The target was bacterial shikimate kinase.

Target sequence: MKIFLIGPMGSGKSKIGKILSEKLGVSLFDIDKEIEKDLNMPITEMFASKGEEFFRTTETNYLIKTKKFNDCIISTGGGVVEKIKNLELLANETNVVFLNCSVESQFENTKDSKKRPLLQTSDPKLTLQTLYEKRLDSYKKVSKLELLSDSMSNEEIANKIINHFNV

Starting binder sequence: SRAIKKMSEVLEKLATDIAIMDQDFDDDGFLKGILILARKAADALPDTPDGRKYAKKLREVKSTEELAKVYSDLQDFLKEEEKQ

Modelled complex:
């Protein structure tokens, strides 16, 4: 049994992944945290210094590692669907869940970050909308289950995932 | 002009990279990432008086607040150039 969680930041991927891991008694593999741990460098710093293409290549290499995994939950970054190779890898998996949420929910779930990014003073909802729209078709294309989290608790979403895949 | 168009492209790339970092990642590297991006933007600005002015300001940034101010000033400058 192996379940992939995809979707935008603020959709609850990490929290739902932890709940699934606990309920099913299986490991949680968070691709972004594993990259950060193995490179001994924050993901944000790596992205800024080495650029997007380097990060996406590294992300693909870690996604490939999951092909050998059993009995785990795999949490992914919001941009995992950017590279075509990643879409191919995810499309070949049977248990891919798109944790969808509206741009409004994405903003509400992330607006109180302790970071003070430049763009929070301009139009952060438009920025979120643009990124969401760019990625939406890819999320839908590779997923086998889509759940809209706007009005559901993380526990409700986890239970729906368990019931859908009969785990 | 070509220089103004280049400055706009640099500002757009800076904004896009910050948005990706802010939206896709939640770790302790954001400040250092911001400073790295500011320096890259400074390096990409054209070798004109305006490009050099804002490149210097970007290289002197030491916080997210300072980057926000330089970004806003550069954005306002580019808006005024579009009206001409």
């Amino acid at each position: 049994m192996k379940i992939f969680l995809i979707g935008p930041m603020g959709s609850g991927k990490s929290k739902i992944g932890k709940i699934l891991s606990e309920k099913l008694g299986v490991s949680l593999f968070d691709i972004d945290k594993e990259i950060e741990k193995d490179l001994n460098m924050p993901i944000t710093e790596m992205f800024a210094s080495k650029g997007e293409e380097f990060f996406r290549t590294t992300e693909t290499n870690y996604l490939i590692k999951t092909k050998k995994f059993n009995d785990c939950i795999i949490s992914t970054g919001g941009g995992v669907v950017e590279k075509i190779k990643n879409l191919e890898l995810l499309a070949n998996e049977t248990n891919v869940v798109f944790l969808n949420c509206s741009v409004e929910s994405q903003f509400e779930n992330t607006k109180d970050s302790k970071k003070r990014p430049l763009l929070q003073t301009s139009d952060p909802k438009l920025t979120l909308q643009t990124l969401y729209e760019k990625r939406l078709d890819s999320y839908k294309k590779v997923s086998k289950l889509e759940l809209l989290s706007d009005s559901m608790s993380n526990e409700e979403i986890a239970n729906k995932i368990i019931n859908h895949f009969n785990v | 002009s070509r220089a103004i168009k280049k400055m706009s492209e640099v500002l757009e790339k800076l904004a896009t990279d910050i948005a990706i970092m802010d939206q896709d990642f939640d770790d302790d590297g954001f400040l250092k990432g911001i400073l790295i991006l500011a320096r890259k933007a400074a390096d990409a600005l054209p070798d004109t008086p305006d490009g050099r002015k804002y490149a210097k300001k970007l290289r002197e940034v030491k916080s997210t607040e300072e980057l926000a101010k330089v970004y806003s000033d550069l954005q306002d400058f580019l808006k005024e150039e579009e009206k001409q």

All structures and binding outcomes below are predictions drawn from modeled interfaces, not measurements.

## Mutant 1: Gly33 to Ala, Ile36 to Lys

With Gly33 to Ala and Ile36 to Lys in place, the binder was predicted to fall far below the template, the starting design. In the binder's second helix, Gly33 had grazed target Thr44 and Ala48, while Ile36 had packed against target Ala48 and Ser49. The mutant could not be placed reliably on the target, and neither mutation could be blamed alone.

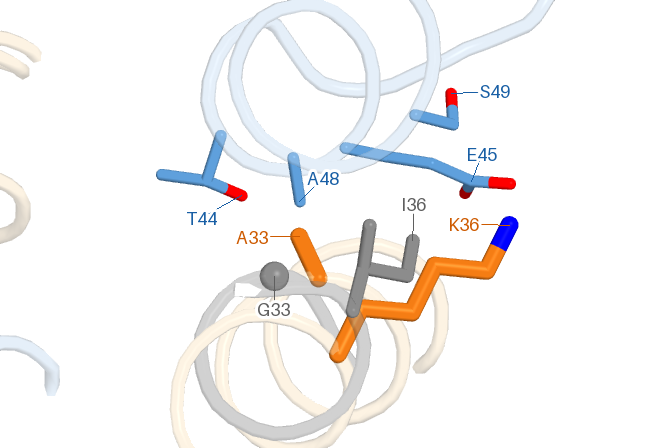
Gly33 to Ala and Ile36 to Lys near target Thr44, Ala48 and Ser49, with old side chains gray, new ones orange and target residues blue. Here and below, any dashes link polar atoms that lie close in one sampled model; a bond that most other predictions lack is treated as absent in the text.

## Mutant 2: Asp22 to Leu, Phe30 to Trp

With Asp22 to Leu and Phe30 to Trp installed, the model indicated a superior binder. In the first helix, Asp22 had made little contact, whereas Leu22 packed against target Lys115 and Leu119, a setting that probably suited a nonpolar group. In the second helix, Trp30 traded packing on target Thr44 and Pro117 for Lys114, kept Lys115, and hydrogen-bonded to Thr44 through its backbone. Either mutation might have supplied the gain, and both entered the template.

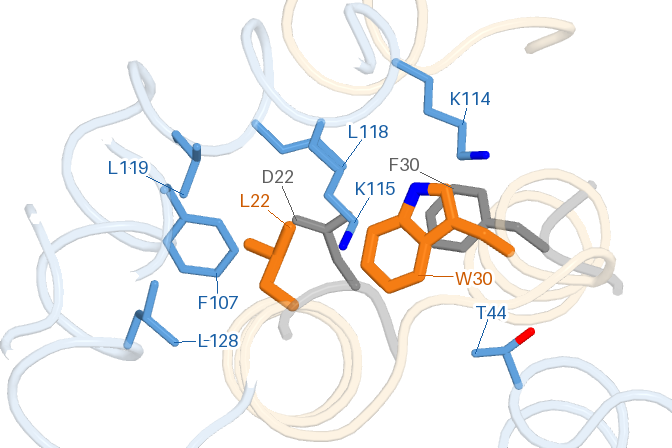
Asp22 to Leu and Phe30 to Trp near target Thr44, Lys114, Lys115 and Leu119.

## Mutant 3: Leu22 to Phe

With Leu22 to Phe, predicted binding went up. The ring kept leucine's contacts and also reached target Met9, Gln106, Thr110 and Leu128, apparently filling this largely nonpolar site more fully. Phe22 was carried forward.

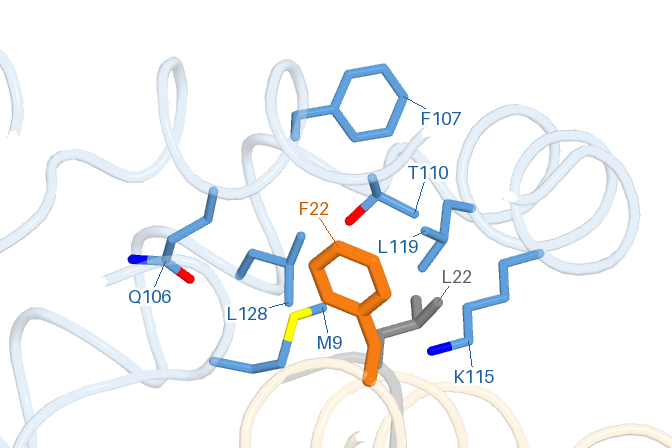
Leu22 to Phe among target Met9, Gln106, Thr110, Lys115, Leu119 and Leu128.

## Mutant 4: Ala19 to Trp, Thr64 to Leu

The computed verdict on Ala19 to Trp with Thr64 to Leu was a large loss in affinity. Trp19 added target Pro124 to alanine's contacts with Thr127 and Leu128. In the fourth helix, Leu64 met only target Pro117, giving up threonine's packing on Lys114 and Leu118 and its hydrogen bond to the Lys114 backbone. Binder Phe22 lost several contacts, perhaps displaced by the bulky indole, although the two mutations were not separated.

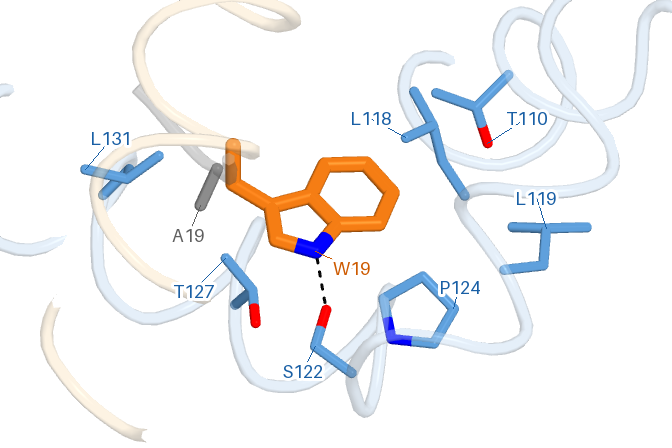
Ala19 to Trp near target Pro124 and Thr127.

## Mutant 5: Gln23 to Val

The Gln23 to Val mutant was predicted to bind the target worse. Glutamine had packed against target Pro8, Leu131 and Tyr132 and hydrogen-bonded to Gln106. Valine kept the backbone hydrogen bond to target Met9 but packed only on Leu128. It seemed to lack both the reach and the polar tip that this site favored.

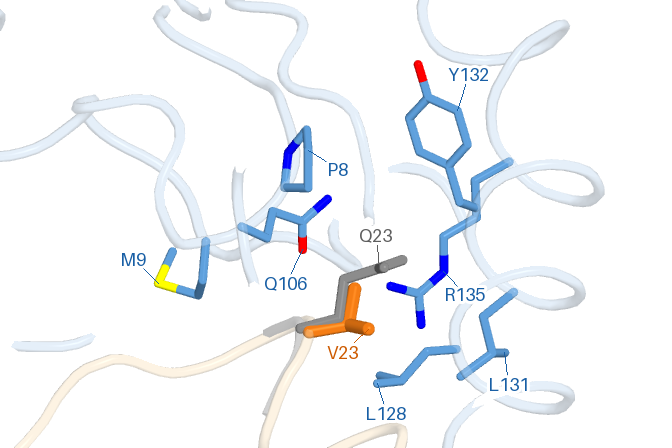
Gln23 to Val among target Pro8, Gln106, Leu128, Leu131 and Tyr132.

## Mutant 6: Phe22 to Leu, Thr64 to Pro

Phe22 to Leu with Thr64 to Pro left predicted binding essentially unchanged. Leu22 retained only target Lys115 and Leu119. Pro64 lost the hydrogen bond to target Lys114 but kept threonine's packing and added Pro117, while binder Trp30 gained a hydrogen bond to target Asp112. These gains may have offset the smaller side chain at 22. The template was kept.

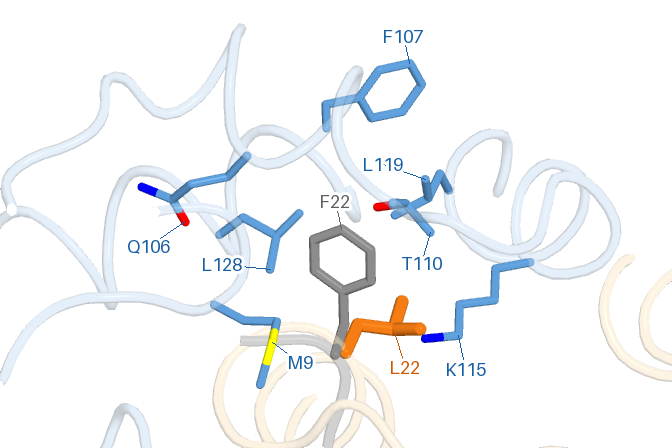
Phe22 to Leu near target Met9, Lys115, Leu119 and Leu128.

## Mutant 7: Glu9 to Lys

With Glu9 to Lys in place, the modeled binder appeared to match the template. Neither side chain made steady contact with the target, which probably explained why a charge reversal early in the first helix mattered so little. Glu9 remained.

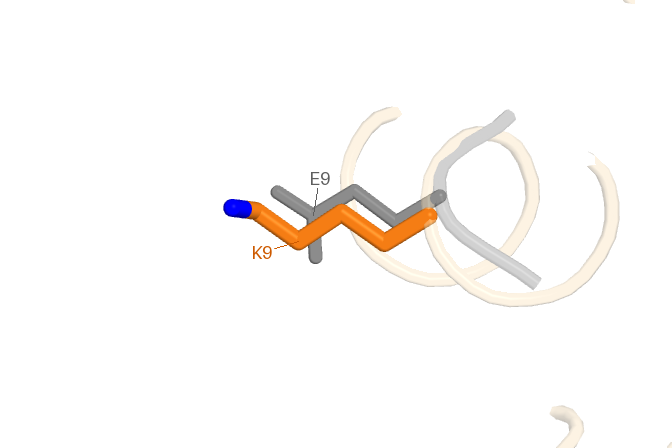
Glu9 to Lys, with no target residue close enough to be drawn.

## Mutant 8: Ile34 to Met

With Ile34 to Met installed, the prediction was an equivalent binder. Both second-helix side chains packed against target Leu118, suggesting that branched and flexible nonpolar groups served equally well there. Ile34 remained.

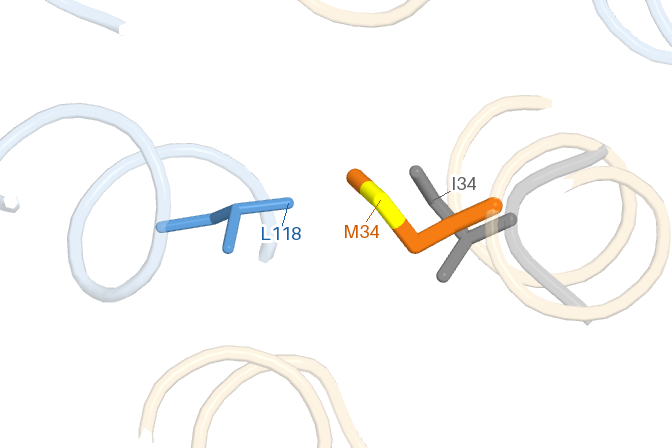
Ile34 to Met beside target Leu118.

## Mutant 9: Met21 to Ile

With Met21 to Ile, computed binding rose. Both residues packed against target Thr44 and Phe47, so their own contacts did not explain the gain. The stiffer isoleucine may have reseated the first helix. Binder Gln23 gained packing and a hydrogen bond at target Leu128, while binder Phe22 picked up target Leu118 and released Met9, Gln106 and Thr110. Ile21 joined the template.

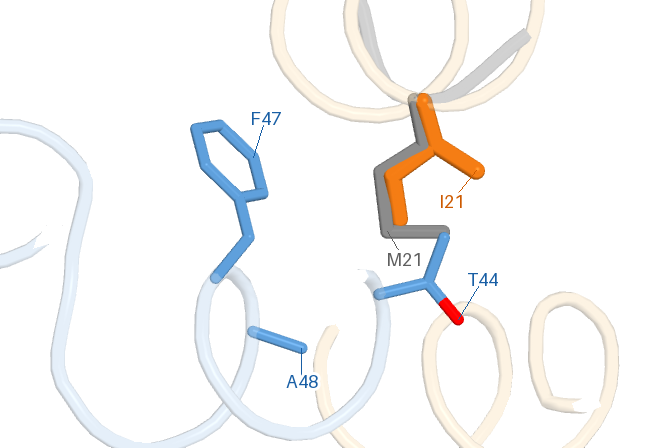
Met21 to Ile near target Thr44, Phe47 and Ala48.

## Mutant 10: Phe22 to Leu, Gly33 to Ala

For Phe22 to Leu with Gly33 to Ala, the model suggested no real difference in affinity. Leu22 kept target Lys115 and exchanged Leu118 and Leu119 for Phe107. The Ala33 methyl packed on target Thr44, although binder Trp30 lost its backbone hydrogen bond there. Neither mutation was kept. The tolerance of Ala33 here cast suspicion on Lys36 in mutant 1, where a charge had replaced nonpolar packing.

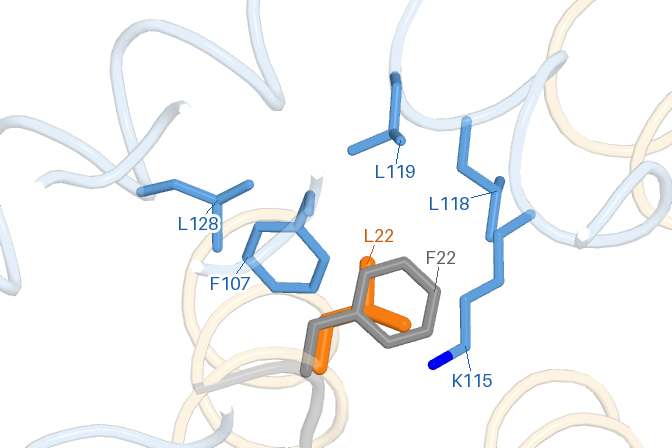
Phe22 to Leu near target Phe107, Lys115, Leu118 and Leu119.

## Mutant 11: Gln23 to Val, Gly33 to Ala

The mutant combining Gln23 to Val and Gly33 to Ala was predicted to bind less well. Val23 held only target Leu128, losing hydrogen bonds to Gln106 and to the backbones of Met9, Leu128 and Tyr132. Ala33 again packed on target Thr44. Given mutant 5, valine was the likelier cause.

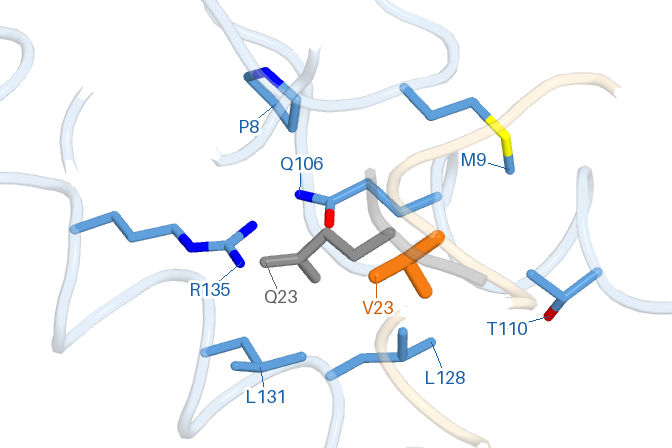
Gln23 to Val among target Pro8, Met9, Gln106, Leu128 and Leu131.

## Mutant 12: Ser8 to Leu, Gln75 to Ile

Ser8 to Leu with Gln75 to Ile left modeled binding about where it was. Position 8 had no lasting target contact in either form. In the fourth helix, Ile75 only brushed target Asp123, to which glutamine had hydrogen-bonded, so that bond seemed dispensable. The template stood.

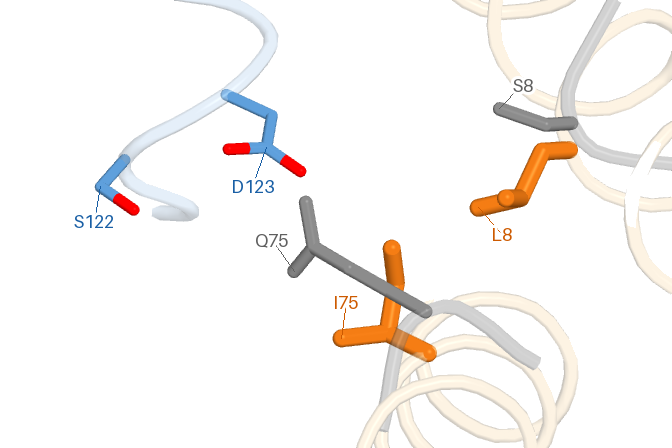
Ser8 to Leu and Gln75 to Ile, with target Ser122 and Asp123.

## Mutant 13: Ser72 to Lys

With Ser72 to Lys in place, the binder was predicted to equal the template. Neither residue engaged the target consistently from this fourth-helix position, so the added charge presumably found no partner. Ser72 remained.

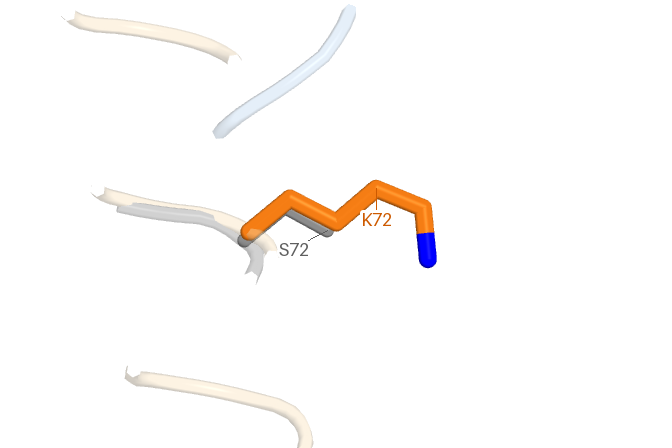
Ser72 to Lys, with no target residue near enough to be shown.

## Mutant 14: Phe22 to Leu, Gln23 to Val

With Phe22 to Leu and Gln23 to Val installed, the model indicated a far inferior binder. Leu22 kept the ring's partners, but Val23 again lost glutamine's hydrogen bonds, and binder Asp24 lost its own to the backbone of target Gly78 and Gly79. The drop exceeded those of the earlier Val23 mutants, suggesting that leucine was tolerated less well without the neighboring glutamine.

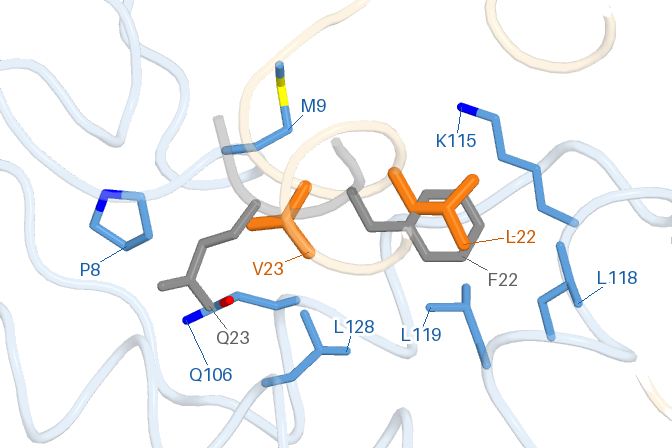
Phe22 to Leu and Gln23 to Val near target Met9, Gln106, Lys115, Leu119 and Leu128.

## Mutant 15: Asp17 to Thr

With Asp17 to Thr, predicted binding went down. The first-helix aspartate had packed against target Phe47 while lying near the like-charged Glu52. Threonine removed that charge but scarcely reached Phe47, and binder Phe25 and Gly29 lost contacts with target Thr44. The lost packing apparently outweighed any relief of repulsion.

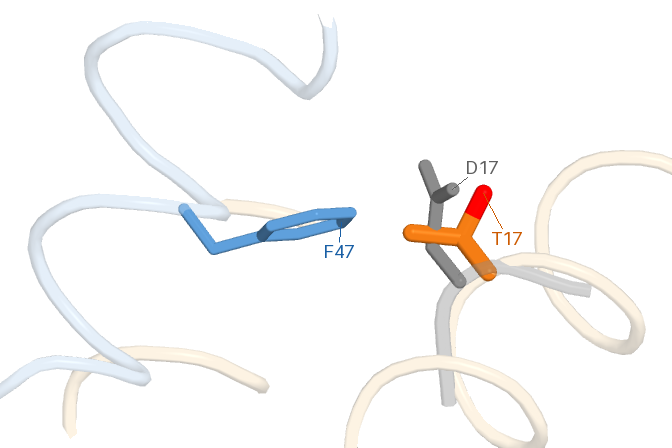
Asp17 to Thr beside target Phe47.

## What the target favored

The best design was mutant 9, predicted to bind far better than the starting binder. It carried Met21 to Ile, Asp22 to Phe and Phe30 to Trp.

Final binder sequence: SRAIKKMSEVLEKLATDIAIIFQDFDDDGWLKGILILARKAADALPDTPDGRKYAKKLREVKSTEELAKVYSDLQDFLKEEEKQ

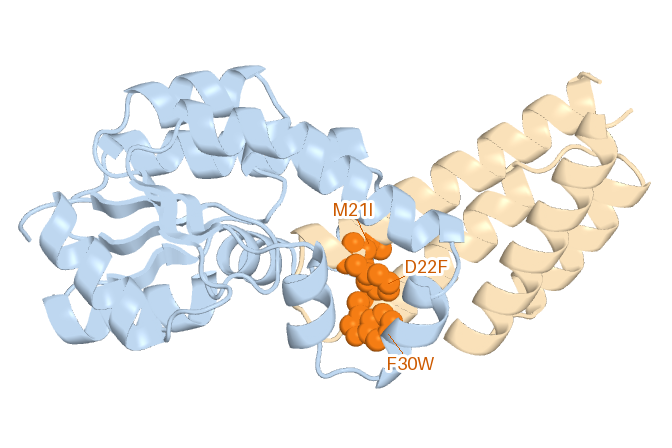
The final complex, with the target pale blue, the binder pale orange and the side chains that differ from the start as orange spheres.

The predictions favored an interface centered on the end of the binder's first helix. Position 21 preferred isoleucine to methionine against target Thr44 and Phe47. Position 22 favored a large nonpolar group against target Lys115, Leu118 and Leu119, with phenylalanine best and leucine tolerated in some combinations. Position 23 called for glutamine's length and hydrogen bonding, and Asp17 was preferred to threonine despite the nearby negative charge.

Binder Asp24 formed salt bridges with target Arg56 and Arg135, and binder Phe25 packed against target Ile43, Thr44, Phe47 and Phe55, although neither was mutated. Trp30 lay against target Lys114 and Lys115, but its contribution was never isolated. Changes at binder positions 8, 9, 34, 72 and 75 made little difference.

The models argued most consistently against valine at 23. They also disfavored Trp19 with Leu64, and Ala33 with Lys36, making a small residue at 19 and a nonpolar one at 36 the safer choices.